Q: The target is the Antitoxin SocA-like Panacea domain-containing protein from Kocuria sp. SM24M-10: MATAHDVAAYILAGNGPMTAMKLQKLCYYSQAFSLAWFNEPVFNNRIEAWTNGPVVRDLWLSHKGQFNVSEISEGKPEALSNRERGIIDAVLEAMGGLTGKQLSDRTHSEGPWAKNYDGDDAFPNGEITHEELAHYYRQVANA

The starting nanobody, numbered sequentially, is: EVQLVESGGGLVQAGGSLRLSCVASGITVRRGILAWYRQPPGNERDWVATIIGGLTRYADSVKGRFTVSRDNAKNTLYLQMNSLEPEDTATYYCWDWLNDIWGQGTLVTVSS

A model of the two together, with the target as the first chain:
Amino acid sequence: MATAHDVAAYILAGNGPMTAMKLQKLCYYSQAFSLAWFNEPVFNNRIEAWTNGPVVRDLWLSHKGQFNVSEISEGKPEALSNRERGIIDAVLEAMGGLTGKQLSDRTHSEGPWAKNYDGDDAFPNGEITHEELAHYYRQVANA
Amino acid sequence: EVQLVESGGGLVQAGGSLRLSCVASGITVRRGILAWYRQPPGNERDWVATIIGGLTRYADSVKGRFTVSRDNAKNTLYLQMNSLEPEDTATYYCWDWLNDIWGQGTLVTVSS
């Protein structure tokens, strides 16, 4: 099983440095669409509903305090399967032109974040589950 | 301003083929999360297919008969419909999920 760090490293290797907010949201949407389309997670790292949208908490620990991120040294892009790389590439092509703020604002209007956001900073923050991601983003197919 | 304009609908006999076009402006189809939906007469809109950055998914009812493709130079999304059946009769819409923009639709009628 790949990790969120592997996904983040893959994104950075192919697209160069970006804001931490953008990186987090691209990892989020990669997981969301993998679950929606293949019923398979890319990673098992916990996703939480924070003020600025969904956050992969373990990934945040690797970049906290950084506005721009150029590398995630724990990540191994080679751990990703062809299927996993395919969905990440599709997400990057479709959404990679959006800013971190645009991506964050979008997540605020979507059910997984809205359902689980309870106001900030309490540990643990509300978890966005695999089941919620699969269900909500499958609706792109059923809207 | 984002616009989507469908065309290519018409009357076709069962077993026939038809290709629908969705011409986009204000966005590029290369970068879109775009879908085809259809609304049969007197029914709700049903999902047909979605394309995300070149990766496609199809409803089970059309899998193997319908194909989505893009022409990035013409900024156009296509729906190739083969082996058409009377239950495929509907108004077909394209949709841009990122901007929540629908086209006006194009009517497909499949006669028995």

A: All structures and binding effects here are computed predictions, not measurements.

Q: Does binding get better or worse with G53D+L55G+L98I?

A: Far worse, most likely. No reliable complex is predicted, so the cause is uncertain. Glycine removes the binder's L55 side chain from target W37, F38, I87 and A90, while D53 may crowd the target helix near acidic E93.

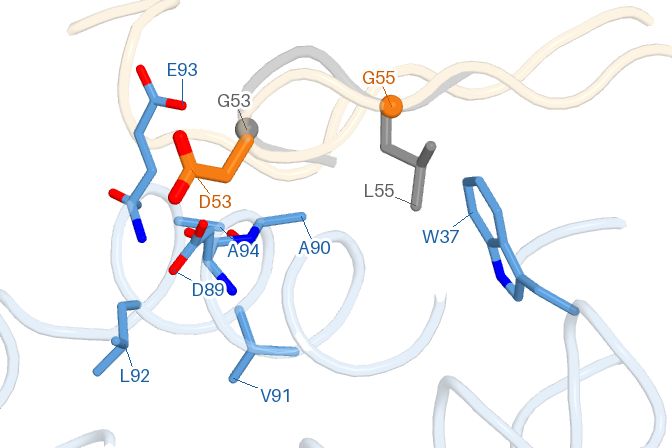
L55G+G53D is overlaid on the earlier pose near target W37, A90 and E93, with old side chains gray, new ones orange and target residues blue. These views use one predicted model apiece and draw its polar contacts as dashes; the description keeps to bonds found in a majority of the models.

Q: What is the verdict on L55M+T56L+W95F: tighter, looser or the same?

A: About the same, as modelled. Methionine keeps leucine's contacts with target F38, I87 and A90, though not W37, and seems a fair hydrophobic substitute. Binder positions 56 and 95 only graze the target before and after.

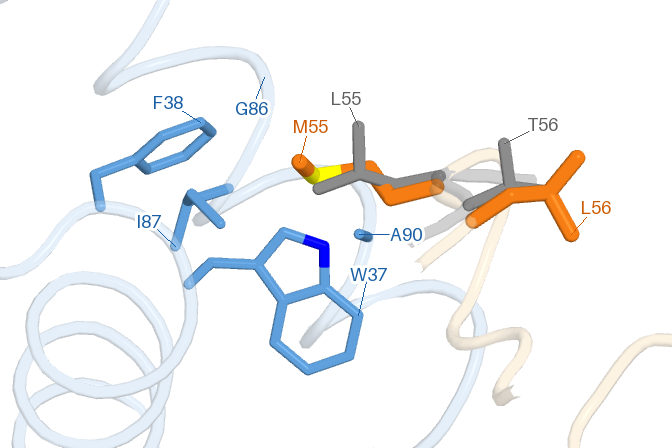
L55M+T56L is shown with target W37, F38, I87 and A90.

Q: Is L55Q+N99S worth synthesizing for tighter binding?

A: No, it is predicted to bind worse. Of leucine's target partners, glutamine keeps only F38, suggesting that a polar amide suits this hydrophobic patch poorly. N99S also loses a faint contact with target R106.

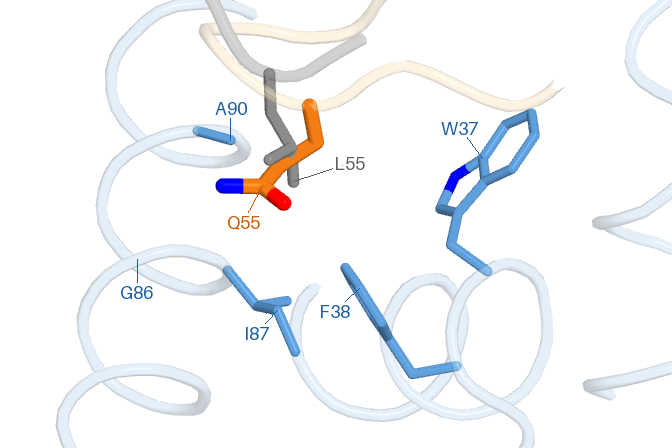
L55Q is shown with target W37, F38, I87 and A90.

Q: Is binding better or worse with I52S+G53D+N99S?

A: Much worse, the prediction says, with no dependable placement. Serine probably cannot replace binder I52 against target F33, W37 and A90, but G53D recurs too, so the blame cannot be assigned.

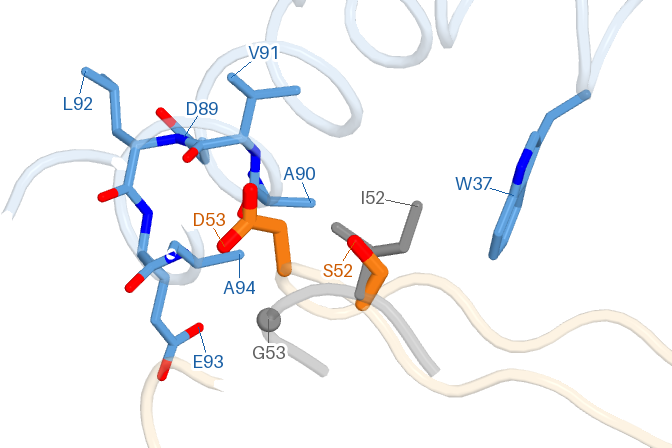
I52S+G53D is overlaid on the earlier pose near target W37, A90, E93 and A94.

Q: Tighter, looser or the same for G32Y+T50I?

A: Far looser, as computed, with no trustworthy structure. In the current lead, G32 brushes target A94 and T50 rests on target W37. Either site may lack room for a bulkier residue.

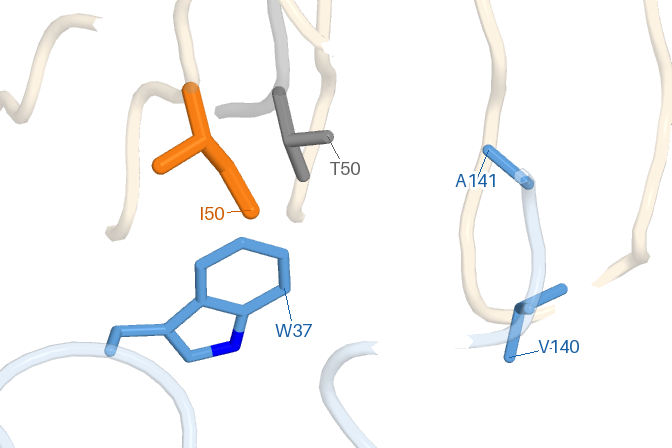
T50I is shown with target W37, V140 and A141.

Q: Is G53Q+R57T+L98V worth making?

A: No, expect far weaker binding; the mutant finds no convincing pose. Threonine may be too short to keep binder R57's hydrogen bond to the target W37 backbone. Neutral glutamine at 53 also raises the possibility that size, beyond charge, matters there.

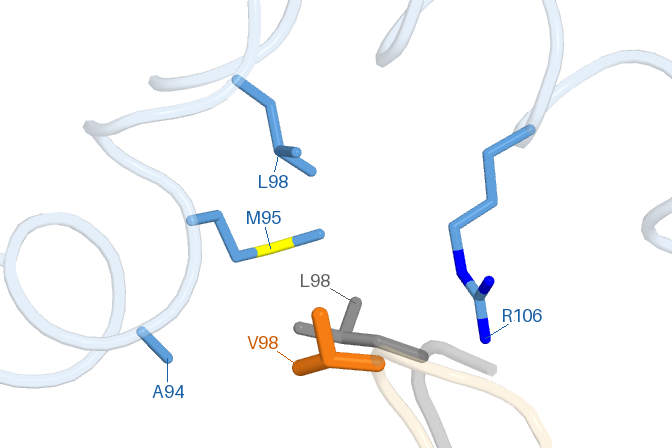
L98V is shown with target A94, M95, L98 and R106.

Q: With R31H+G32S+L55M, does binding to the target get worse or better?

A: Better, by prediction, and this mutant becomes the current lead. In CDR1, H31 hydrogen-bonds to the backbone of target E93, which arginine only skimmed, while S32 still just brushes target A94. Binder M55 adds target G86 to leucine's contacts. The new bond plausibly helps, but no mutation is isolated.

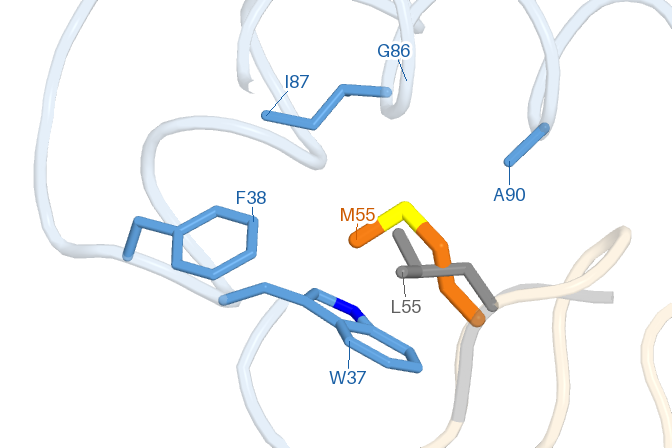
L55M is shown with target W37, F38, G86, I87 and A90.

Q: Your verdict on L98G+N99D?

A: Looser, as modelled. Binder L98, in CDR3, lies against target R106 and bonds to it through its own backbone; glycine hardly reaches it. Binder position 99 has no stable contact either way, so the lost leucine is the likelier cause.

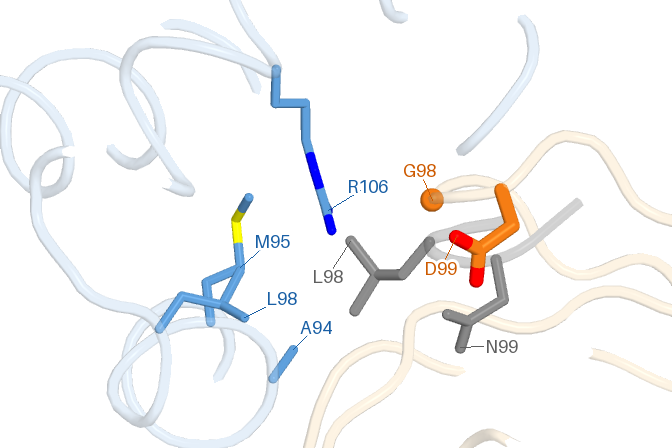
L98G+N99D is shown with target A94, M95, L98 and R106.

Q: Is I52F+M55L+D100N worth synthesizing?

A: Yes, predicted binding improves, making this the current lead. In CDR2, F52 keeps isoleucine's contacts with target F33, W37, A90 and A94 and adds V91, perhaps filling that hydrophobic site more fully. The restored L55 touches only target W37 and I87, and binder position 100 remains without a lasting partner.

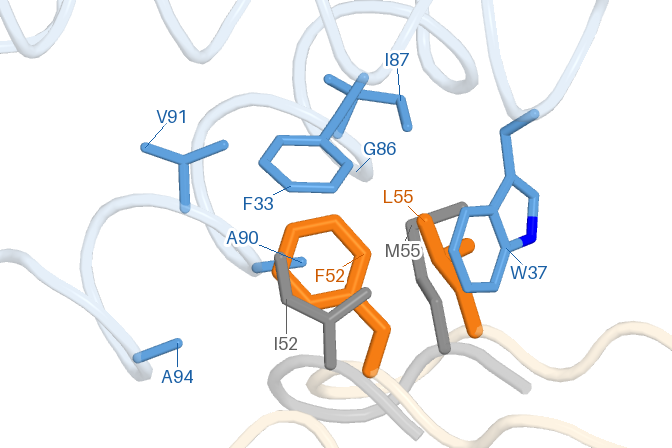
I52F+M55L is shown with target F33, W37, I87, A90 and V91.

Q: Better or worse with H31R+S32G+F52I?

A: Worse, in the model. Arginine loses histidine's bond to target E93, and isoleucine drops target F33. Binder R70 also loses its salt bridge to E93. This supports the earlier mutations as a group.

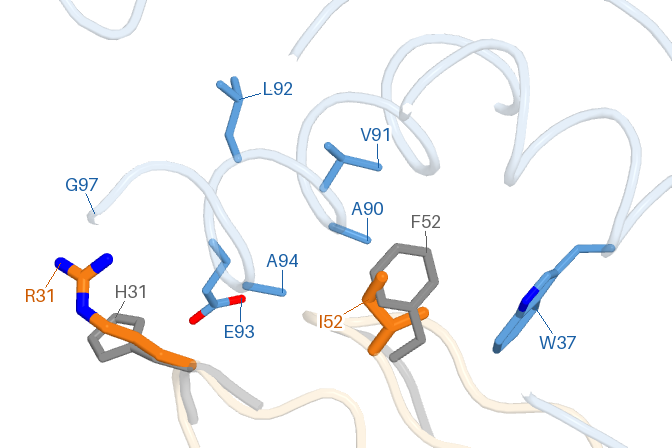
F52I+H31R is shown with target W37, V91, E93 and A94.

Q: Is R57K+L98F tighter, looser or the same?

A: Tighter, as computed, so it becomes the current lead. Where R57 simply rested on target W37, lysine also bonds to its backbone and reaches target A141. F98 keeps the target M95 contact and R106 bond, and its broader ring adds packing against target A94 and R106. Either mutation could contribute.

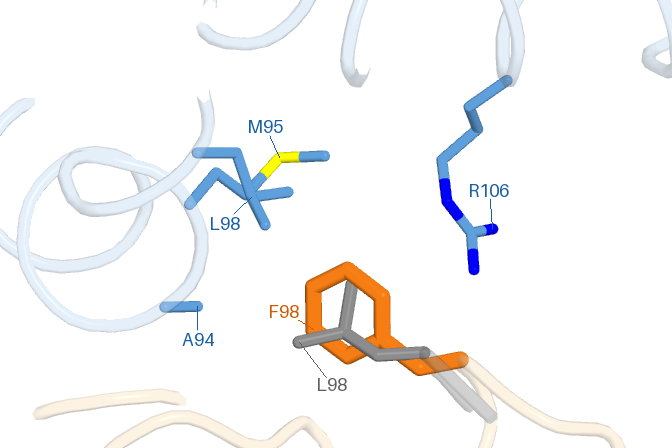
L98F is shown with target A94, M95, L98 and R106.

Q: Would T56Q+W97R+F98Y be worth making?

A: No, its predicted binding is far worse. Binder W97 nestles among target F33, R106, Y137, Q139 and V140; arginine makes only glancing contacts and may be repelled by R106. Y98 loses target A94 and the R106 bond, while binder position 56 stays peripheral.

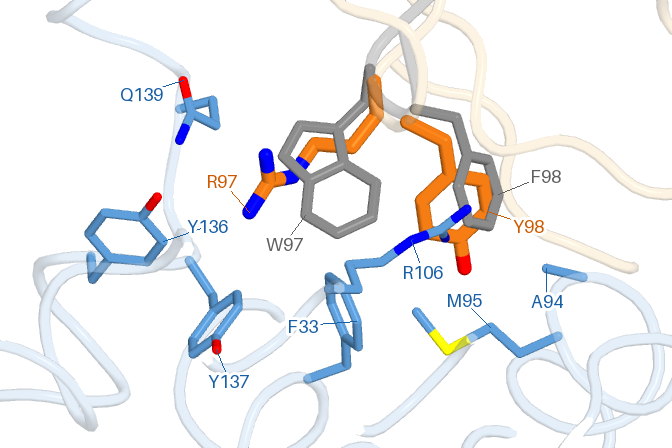
W97R+F98Y is shown with target F33, M95, R106, Y137 and Q139.

Q: Does F52I+K57R+F98Y bind better or worse?

A: Far worse, by prediction. Isoleucine gives up target I87 and V91, and arginine loses target A141. Tyrosine trades packing on target A94, M95 and R106 for target L98. Its hydroxyl may suit this site poorly, though neither F98Y mutant isolates that.

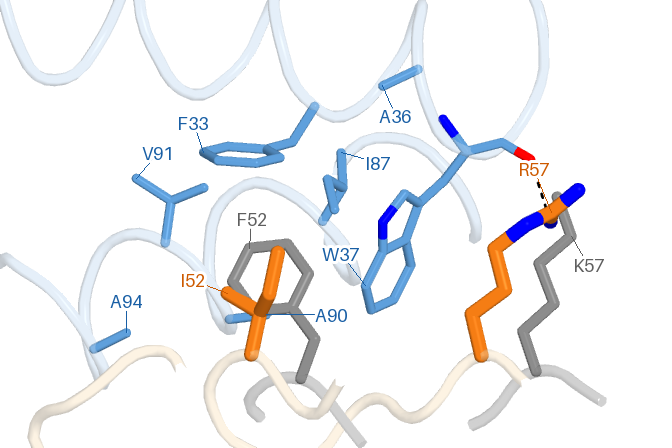
F52I+K57R is shown with target F33, W37, I87 and V91.

Q: What is the verdict on R30S+K57R?

A: About the same, as modelled, so the current lead stays. Serine still touches target E93 without the salt bridge, and binder H31's bond disappears too, so neither looks essential. Arginine matches lysine's contacts, hinting that F98 drove the earlier gain.

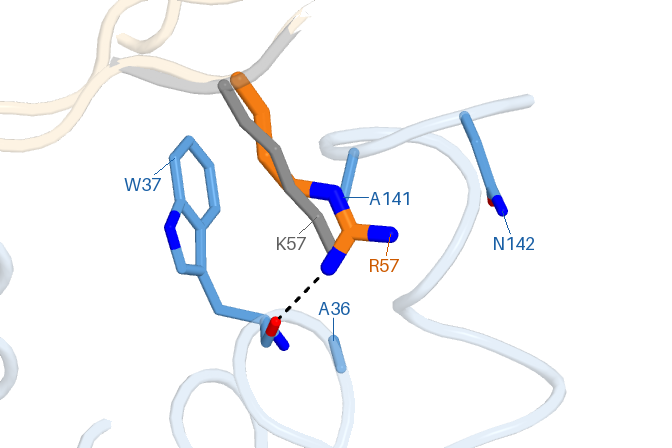
K57R is shown with target A36, W37, A141 and N142.

Q: Is H31R+W97Y+F98L worth synthesizing?

A: Probably not; predicted binding looks unchanged. Tyrosine retains target F33, Q139 and V140, suggesting that another aromatic can serve at 97. Arginine loses the bond to target E93, and leucine loses target A94 and M95. The contacts do not explain why this costs so little.

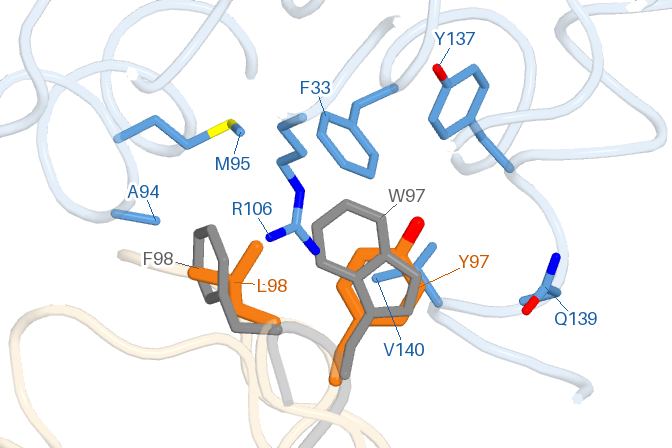
W97Y+F98L is shown with target F33, M95, R106, Q139 and V140.

Q: Better or worse with R30N+F52W+K57Y?

A: Far worse, most likely, with no credible complex predicted. Tryptophan may overfill binder F52's site among target F33, W37 and V91, or tyrosine may fit badly beside target W37. R30N seems less suspect, since serine is tolerated there.

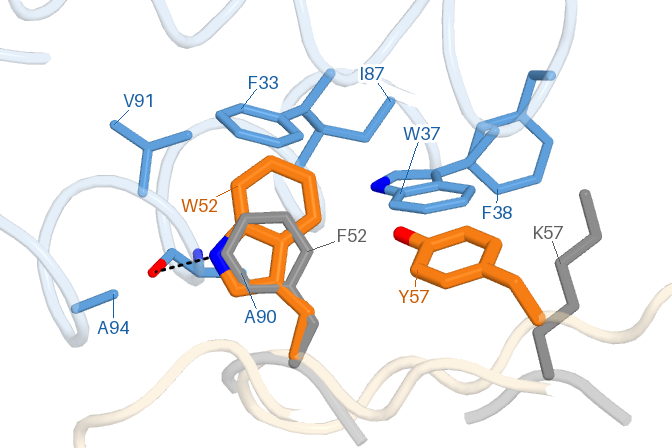
F52W+K57Y is shown with target F33, W37, I87, A90 and V91.

Q: Which design is best overall?

A: The current lead, carrying R31H+G32S+I52F+R57K+L98F+D100N, is predicted to bind far better than the start: EVQLVESGGGLVQAGGSLRLSCVASGITVRHSILAWYRQPPGNERDWVATIFGGLTKYADSVKGRFTVSRDNAKNTLYLQMNSLEPEDTATYYCWDWFNNIWGQGTLVTVSS

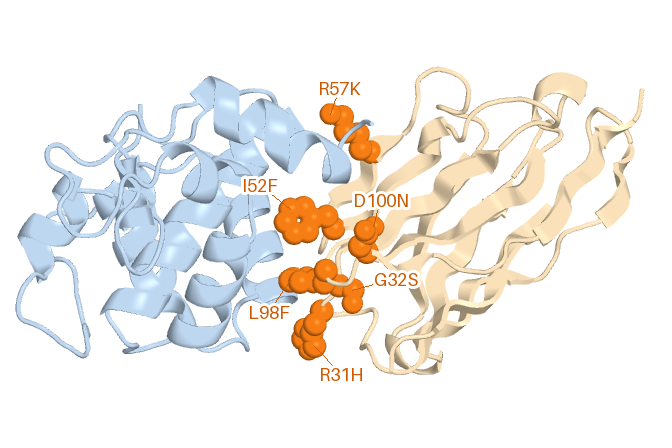
The final complex shows the target in pale blue, the binder in pale orange and the changed side chains as orange spheres.

Q: What does this target want from a binder?

A: The predictions favor hydrophobic coverage of target F33, W37 and the helix spanning I87 to M95. On the binder, that means phenylalanine at 52, leucine or methionine at 55, tryptophan or tyrosine at 97, and preferably phenylalanine at 98, with its backbone bonded to target R106. Lysine or arginine at 57 can bond to the target W37 backbone. Binder R30, H31 and R70 engage target E93, although the bonds from 30 and 31 appear dispensable.

The predictions also favor keeping binder G53 and a small residue at 32. They disfavor serine or tryptophan at 52, glycine or glutamine at 55, arginine at 97, and glycine or tyrosine at 98, though each warning is inferred from combined mutations.